# Shaping a minibinder against the protein component of ribonuclease P

## The starting interface

The starting design is a 94-residue helical minibinder that lays its third helix across the target, the ribonuclease P protein component from Thermodesulfobacteriota.

Target sequence: MNRQTLRPWERIRNSADFTRCFKAGKRKRLPGLTVVYAPNSRGYRRIGLSVGRRIGPAVKRNRVKRILREIFRRNKTIFPDGYDFVFVPREDFLEIKWEEHIRHLRDAFYSS

Starting binder sequence: MEEEEEEFSEKQFNQLVKIVLKAMKKMGLDKVLSEKEYNKYTADLIAVVIAKLEEEGIDFPEEAVQEMVEEFVEIMQGFYEDLEEEDEDEEEEQ

Structure prediction before any mutation:
């Protein structure tokens, strides 16, 4: 049994919660990736993805989604508990190695 | 000049973001749209946002408004597409 996918409760599934991050949250513009985040009332981290059509065809968008989910799942300690995080990758996301994405995320969030 | 330019731009973009998202909430969006629906929704949303900006006396270039609206419609389409794929993905290989 492989249980490495994100659990349903770890995903932002309500559009109001998703858009609240943009309206009231903070932004970190990193190379290839914008992260929008806001506190939630749940005591645990959630992830939302928005991989737009400007990224490319569905195969490319799906690859970007998988990488982002894996980064979040394997590096949860980077991300403060009790926050919702929305990842909005840009067109150059795949030109940056995912270890560099992790380093940028760690520099942005972990040292709090 | 530089400080005013930075403060003006950031403040105005944040204001535009809130106006766009408020208009989207009022118009509603709850699914992945077909191409025809997407084009119609986006055009209607642009018109609503421009009217709101005029009502509030806020002067934005129409190109910037179009770009912002298109960005958030795309953002929400990405959100709903991801939700739909999650539901389909549970037993499918790859």
């Amino acid at each position: 049994m492989n249980r490495q996918t994100l659990r349903p409760w770890e995903r932002i599934r309500n559009s109001a919660d998703f858009t609240r991050c943009f309206k009231a949250g903070k932004r970190k513009r990193l190379p290839g990736l914008t992260v929008v985040y806001a506190p939630n009332s749940r005591g645990y981290r959630r992830i939302g993805l928005s991989v737009g059509r400007r990224i490319g065809p569905a195969v490319k968008r799906n690859r970007v989604k998988r990488i982002l989910r894996e980064i979040f799942r394997r590096n949860k300690t980077i991300f403060p508990d009790g926050y919702d995080f929305v990842f909005v990758p840009r067109e150059d996301f795949l030109e940056i190695k995912w270890e560099e994405h992790i380093r940028h995320l760690r520099d942005a969030f972990y040292s709090s | 000049m530089e400080e005013e330019e930075e403060e003006f731009s950031e403040k105005q973009f944040n204001q535009l973001v809130k106006i766009v998202l408020k208009a989207m909430k009022k118009m509603g969006l709850d699914k992945v749209l077909s191409e025809k629906e997407y084009n119609k929704y986006t055009a209607d949303l642009i018109a609503v946002v421009i009217a709101k900006l005029e009502e509030e006396g806020i002067d934005f270039p129409e190109e910037a408004v179009q770009e912002m609206v298109e960005e958030f419609v795309e953002i929400m389409q990405g959100f709903y597409e991801d939700l739909e794929e999650e539901d389909e993905d549970e037993e499918e290989e790859q």

Hydrophobic side chains from binder helices 1 and 3 gather around target Phe18 and Phe22, while acidic ones along helix 3 face arginines and a lysine. All structures and outcomes here come from computed predictions, not from measurements. Mutations always belong to the binder, and each variant is compared with the baseline, the best design so far.

## Around the target's aromatic patch

Problem: What follows from methionine in place of Leu21 and alanine in place of Gly78?

Solution: The pair is expected to reduce affinity and is dropped. On helix 1, Met21 meets target Thr19, Phe22 and Lys23 as leucine does. On helix 3, Ala78 turns glancing contact with target Ser50 and Val51 into packing. These contacts do not explain the decline.

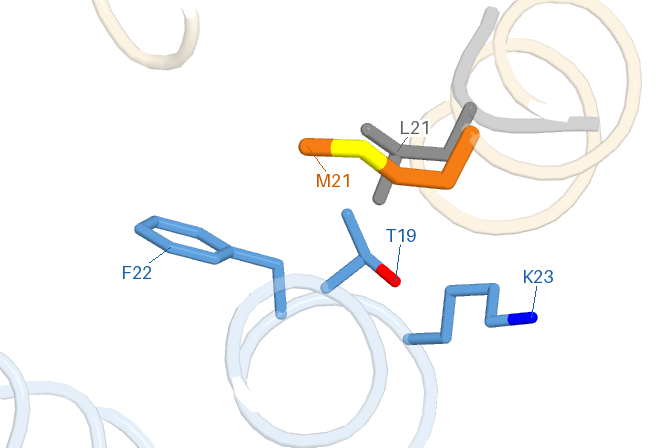
Methionine (orange) in place of Leu21 (gray), beside target Thr19, Phe22 and Lys23 (blue). Each close-up shows one of several predicted models, with close polar atoms joined by dashes; the text counts only contacts that most of the models share.

Problem: How does the design fare with arginine in place of Lys18 and tryptophan in place of Phe79?

Solution: This variant is expected to enhance affinity and becomes the baseline. Arg18, on helix 1, rests against target Lys23, which the lysine only grazes. Trp79, on helix 3, keeps phenylalanine's contacts with target Arg13, Asn14, Ser15 and Phe18, and also reaches target Ile12, hydrogen bonding to its backbone. The indole offers a larger face and an NH donor, though either mutation may contribute.

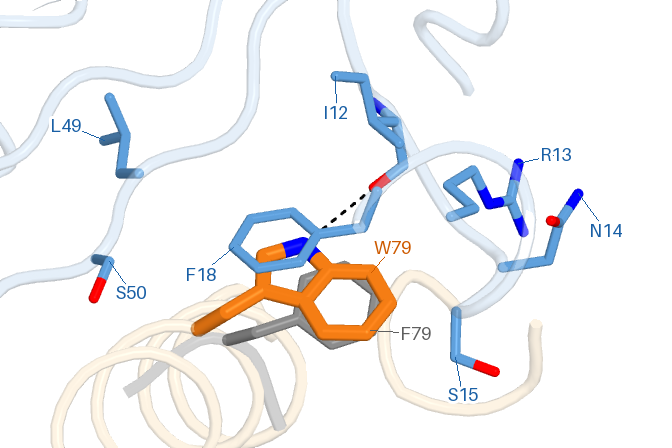
Tryptophan in place of Phe79, with target Ile12 to Ser15 and Phe18.

Problem: What happens with tyrosine in place of Trp79 and glutamine in place of Glu81?

Solution: These mutations are expected to reduce affinity greatly, so the baseline stays. Tyr79 hydrogen bonds to the backbone of target Asn14 and Ser15 but loses target Ile12 and Arg13. Neutral Gln81 gives up salt bridges to target Arg61 and Lys65. Either loss could matter.

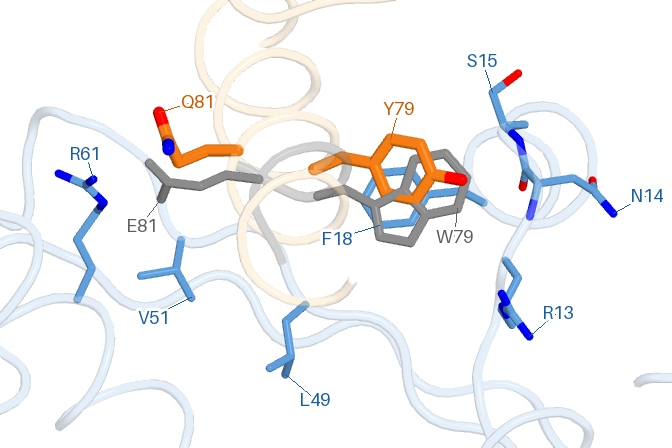
Tyrosine in place of Trp79 and glutamine in place of Glu81, near target Asn14, Ser15, Phe18 and Arg61.

## Helix 3 along the target's strand and basic residues

Problem: What is the effect of arginine in place of Tyr38 and serine in place of Glu74?

Solution: Affinity is expected to stay about the same, and neither is kept. Tyr38, on helix 2, leans on target Arg53, whereas arginine brings a like charge close. Ser74 loses glutamate's salt bridge to that residue and its hydrogen bonds to the backbone of target Arg53 and Arg54. These contacts may add little, perhaps because water competes for them.

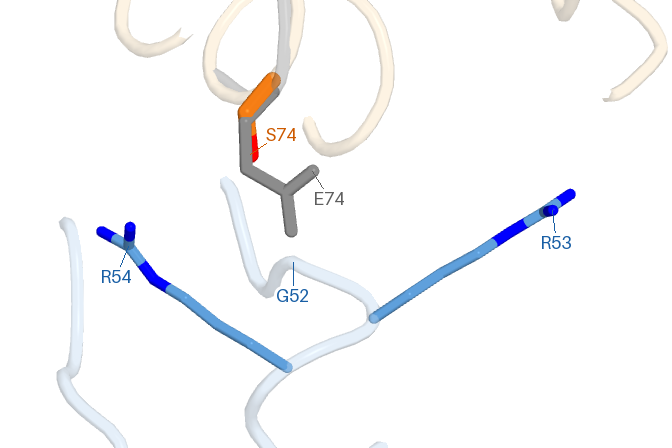
Serine in place of Glu74, beside target Gly52, Arg53 and Arg54.

Problem: What comes of methionine in place of Trp79 and tyrosine in place of Asp82?

Solution: A large reduction in affinity is expected, and the variant is set aside. Met79 retains only target Ser15 and Phe18. Tyr82 lies against target Phe18, Gly48 and Leu49 but forfeits aspartate's salt bridges to target Arg11 and Arg69. The binder also shifts, possibly to accommodate one ring removed and another added.

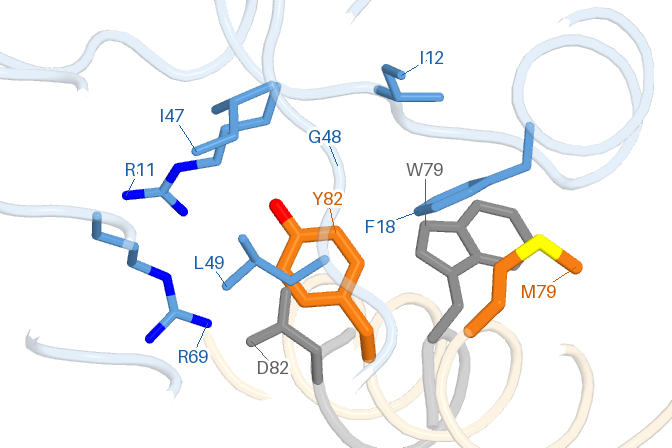
Methionine in place of Trp79 and tyrosine in place of Asp82, with target Arg11, Ile12, Phe18, Leu49 and Arg69.

Problem: How does the binder respond to aspartate in place of Glu35 and proline in place of Glu74?

Solution: The combination is expected to reduce affinity sharply and is discarded. The complex cannot be modelled with confidence, so its contacts are unknown. In the baseline, Glu35 on helix 2 has no lasting partner, while Glu74 meets target Gly52 to Arg54. Since serine is tolerated at 74, a plausible cause is that proline, lacking a backbone NH, disrupts helix 3.

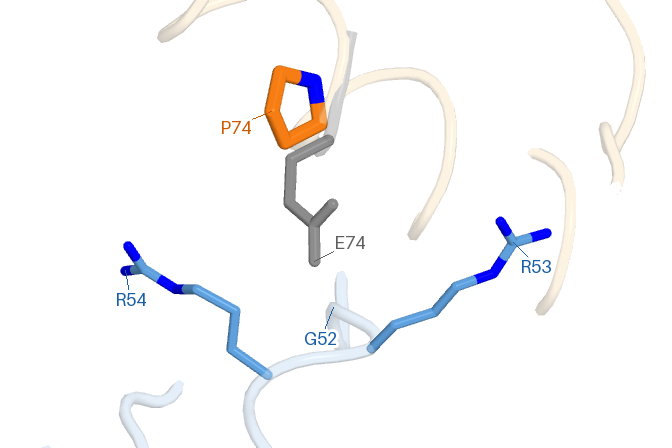
Proline in place of Glu74, with target Gly52, Arg53 and Arg54.

Problem: What follows from tyrosine in place of Phe13 and threonine in place of Asp82?

Solution: Together they are expected to enhance affinity, and both join the baseline. Tyr13, on helix 1, keeps the ring contact with target Arg27 and adds a hydrogen bond to it. Thr82 stays against target Leu49 and Lys65, trading aspartate's salt bridges for a hydrogen bond to the Leu49 backbone, while binder Glu85 takes up target Arg69. Both new hydroxyls may help, but their shares cannot be separated.

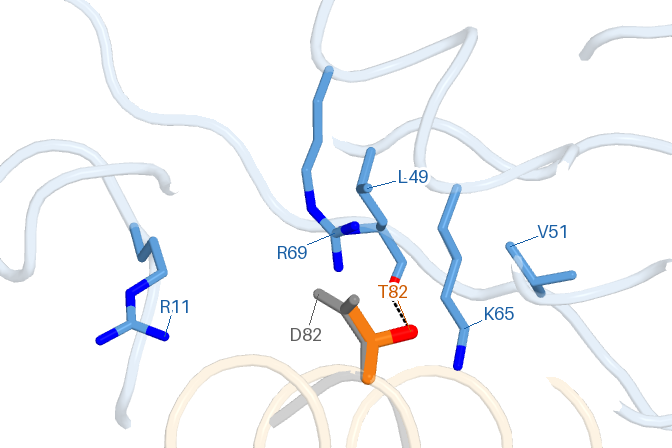
Threonine in place of Asp82, among target Arg11, Leu49, Lys65 and Arg69.

Problem: What happens with aspartate in place of Glu35 and glutamine in place of Glu81?

Solution: Little change in affinity is expected, so the baseline stands. Asp35 gains a salt bridge to target Arg53. Gln81 loses its bridge to target Arg61 but nestles against that residue and target Gly52. With other polar contacts also rearranging, gains and losses may cancel.

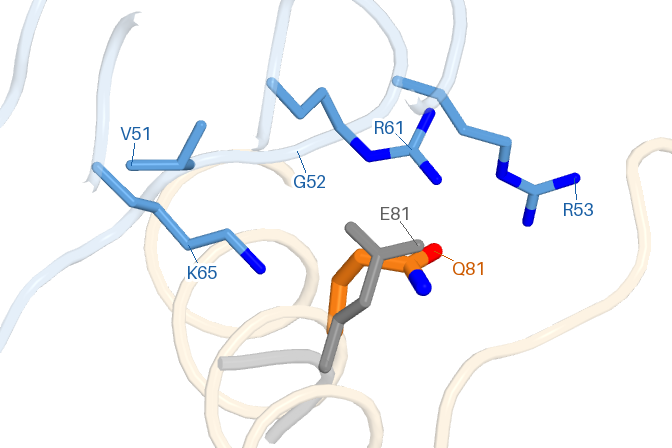
Glutamine in place of Glu81, near target Gly52, Arg61 and Lys65.

## Helix 3 beside the target's N-terminal loop

Problem: What is the effect of aspartate in place of both Glu85 and Glu86?

Solution: Shortening both acids is expected to reduce affinity, and the glutamates stay. Asp85 holds target Lys65 but loses target Arg69. Asp86 keeps salt bridges to target Arg11 and Arg69 but no longer lies along Arg11. Binder Trp79 also loses its hydrogen bond to target Ile12. Charge is unchanged, so reach probably matters.

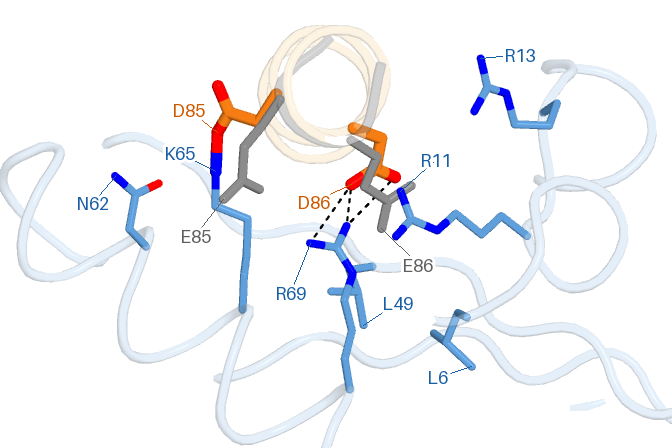
Aspartate in place of Glu85 and Glu86, facing target Arg11, Lys65 and Arg69.

Problem: How does the design fare with tyrosine in place of Trp79 and aspartate in place of Glu86?

Solution: This pair is expected to reduce affinity greatly and is not kept. Tyr79 touches only target Ser15 and Phe18, abandoning target Ile12 to Asn14 and Ser50. Asp86 adds a salt bridge to target Lys65 while losing packing with target Arg11. The extra charge pair apparently cannot offset the losses.

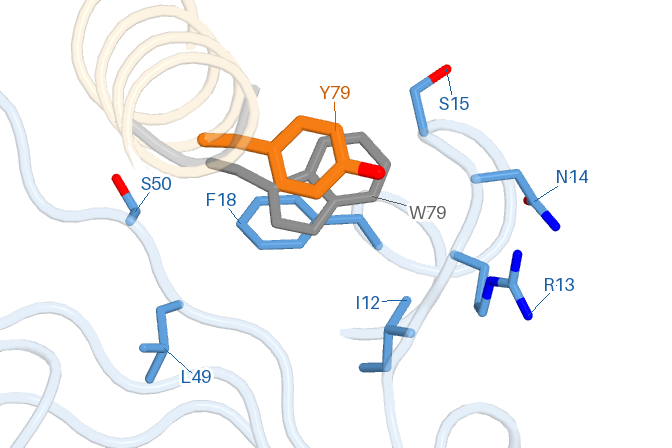
Tyrosine in place of Trp79, with target Ile12 to Ser15, Phe18 and Ser50.

Problem: What comes of isoleucine in place of Glu5 and tyrosine in place of Trp79?

Solution: Affinity is again expected to fall steeply, leaving the baseline as it is. Binder position 5, in a loop, has no stable target contact either way, which points to Tyr79. It hydrogen bonds to the target's Asn14 backbone rather than Ile12 and covers less of that loop. Tyrosine's donor seems a poor substitute for the indole's.

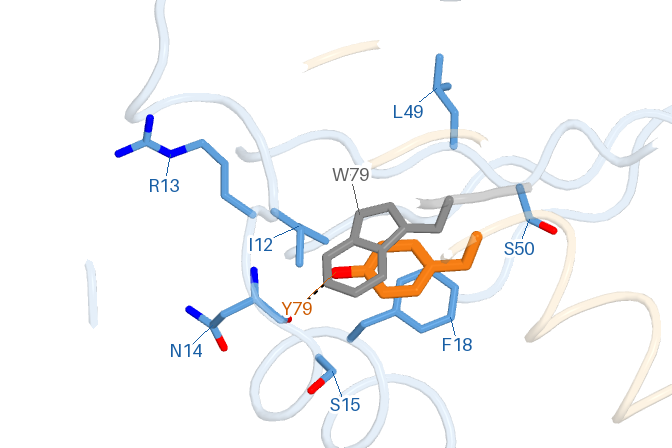
Tyrosine in place of Trp79, beside target Ile12, Asn14, Ser15 and Phe18.

## Where helices 1 and 3 meet the target

Problem: What follows from leucine in place of Val17 and isoleucine in place of Phe72?

Solution: Though both remain hydrophobic, they are expected to reduce affinity strongly and are dropped. Val17 and Phe72 both touch target Phe22. Leu17 keeps that contact and adds target Lys23, but Ile72 falls out of contact, and binder Trp79 loses its bond to target Ile12. Side-chain shape probably matters around this ring.

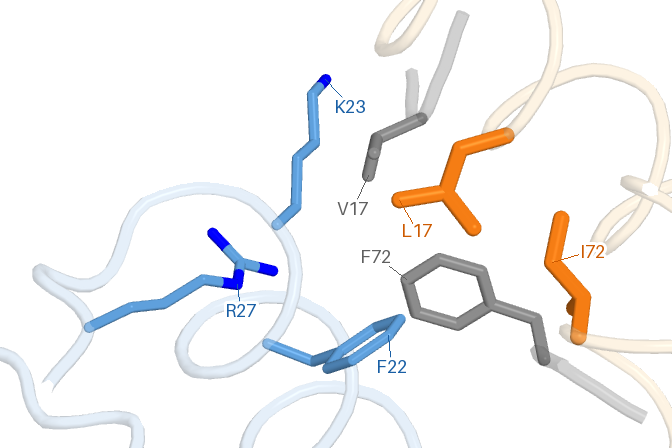
Leucine in place of Val17 and isoleucine in place of Phe72, near target Phe22, Lys23 and Arg27.

Problem: What happens with phenylalanine in place of both Tyr13 and Trp79?

Solution: Restoring these starting residues is expected to reduce affinity, so the baseline holds. Phe13 still meets target Arg27, and Phe79 still covers target Arg13 to Ser15 and Phe18. Neither ring has a polar group, however, and the lost hydrogen bonds to target Arg27 and Ile12 plausibly account for the decline.

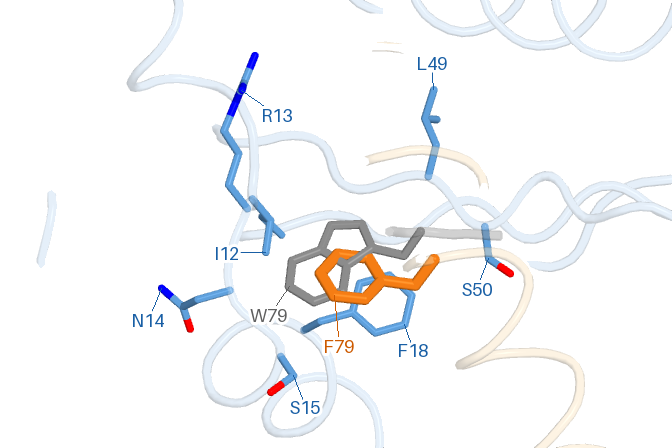
Phenylalanine in place of Trp79, with target Ile12 to Ser15 and Phe18.

Problem: How does the binder respond to alanine in place of Leu21 and aspartate in place of Glu81?

Solution: A large drop in affinity is expected, and neither is adopted. Ala21 loses leucine's contacts with target Thr19 and Lys23. Asp81 keeps the salt bridge to target Arg61 and adds one to target Lys65, so the missing leucine bulk is the likelier cause.

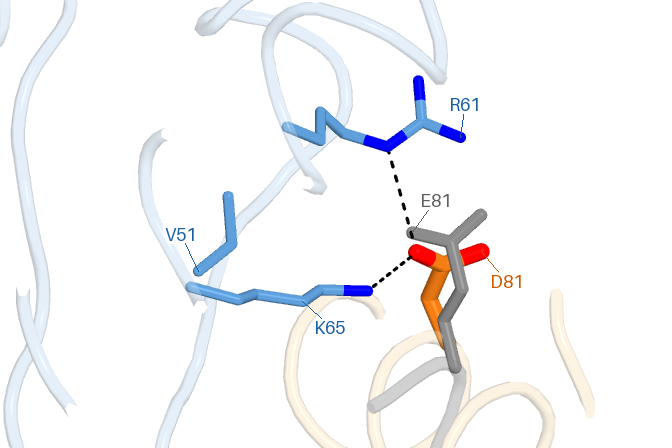
Aspartate in place of Glu81, near target Val51, Arg61 and Lys65.

## The end of helix 3 and the flanking helices

Problem: What is the effect of threonine in place of Asp89 and leucine in place of Glu93?

Solution: They are expected to leave affinity essentially unchanged and are not carried forward. Both positions lie near the end of helix 3 and make no persistent target contact before or after, which probably explains their tolerance.

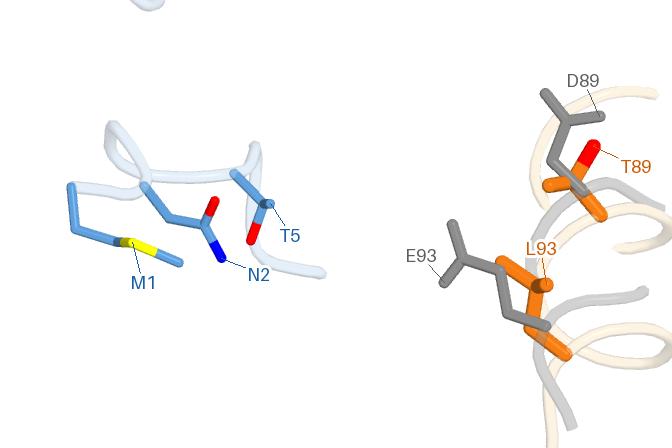
Threonine in place of Asp89 and leucine in place of Glu93, with target Met1, Asn2 and Thr5.

Problem: What comes of serine in place of Arg18 and phenylalanine in place of Tyr38?

Solution: The variant is expected to reduce affinity and is set aside. Short Ser18 only brushes target Lys23, losing arginine's hydrogen bond to its backbone, and Phe38 loses tyrosine's contact with target Arg53. The earlier tolerance of arginine at 38 suggests that position 18 matters more.

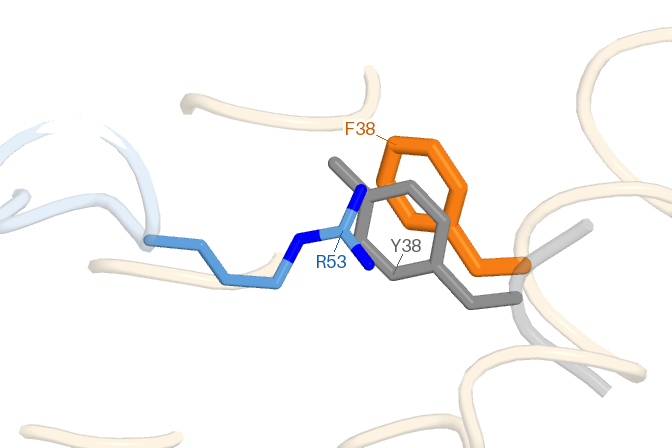
Phenylalanine in place of Tyr38, with target Arg53.

Problem: How does the design fare with glutamate in place of Leu83 and lysine in place of Glu86?

Solution: These mutations are expected to reduce affinity greatly, so the baseline remains. Leu83 rests on target Arg13, which Glu83 merely skims despite its opposite charge. Lys86 loses the salt bridges to target Arg11 and Arg69 and is probably repelled by them.

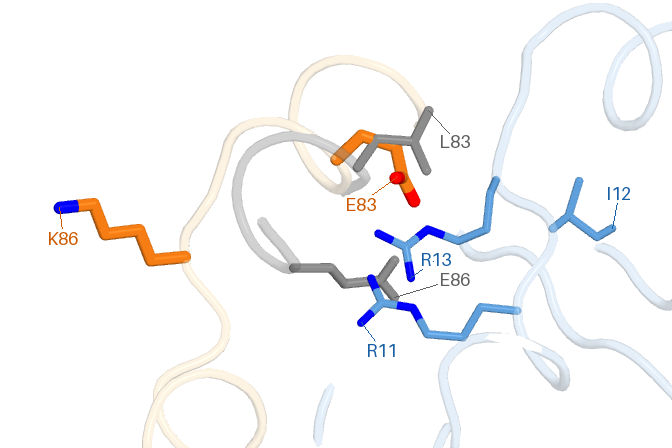
Glutamate in place of Leu83 and lysine in place of Glu86, near target Arg11 to Arg13, with the old binder overlaid on the new pose.

Problem: What happens with proline in place of Leu21 and leucine in place of Asp87?

Solution: Affinity is expected to fall sharply, and both are rejected. Pro21 keeps target Thr19 but loses target Lys23, and it may distort helix 1. Uncharged Leu87 cannot maintain aspartate's salt bridge to target Arg13.

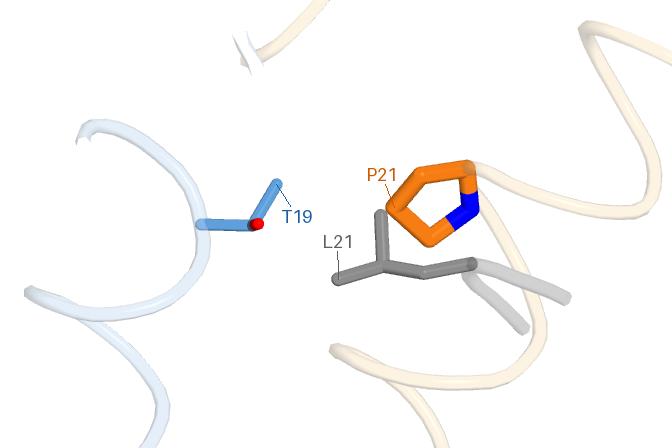
Proline in place of Leu21, beside target Thr19, with the old binder overlaid on the new pose.

## The whole interface

The best design overall carries tyrosine in place of Phe13, arginine in place of Lys18, tryptophan in place of Phe79 and threonine in place of Asp82. Together these are expected to enhance affinity over the start, and the interface is modelled with confidence.

Final binder sequence: MEEEEEEFSEKQYNQLVRIVLKAMKKMGLDKVLSEKEYNKYTADLIAVVIAKLEEEGIDFPEEAVQEMVEEFVEIMQGWYETLEEEDEDEEEEQ

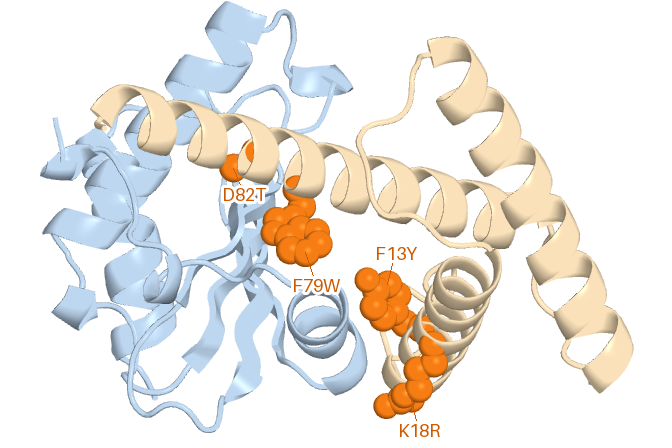
The final complex, with the target pale blue, the binder pale orange and side chains that differ from the start as orange spheres.

The predictions most consistently favor tryptophan at binder position 79, spanning target Ile12 to Ser15 and Phe18 and hydrogen bonding to the Ile12 backbone. Around target Thr19, Phe22 and Lys23, they favor the hydrophobic shapes of binder Val17, Leu21 and Phe72, and against target Arg13 they favor binder Leu83. Binder Ile75 and Met76 also cover the aromatic patch but are untested.

Around this core, the preferred design supplies hydrogen bonds from binder Tyr13, Arg18 and Thr82, and meets the target's basic surface with glutamates at 85 and 86 and aspartate at 87. Binder positions 35, 38, 74, 81, 89 and 93 appear more forgiving, although the paired mutations make each single-position preference an inference.

The predictions disfavor smaller side chains at 79, lost bulk at 21 or 72, proline within the contacting helices, shorter acids at 85 and 86, and positive charge facing target Arg11 and Arg69.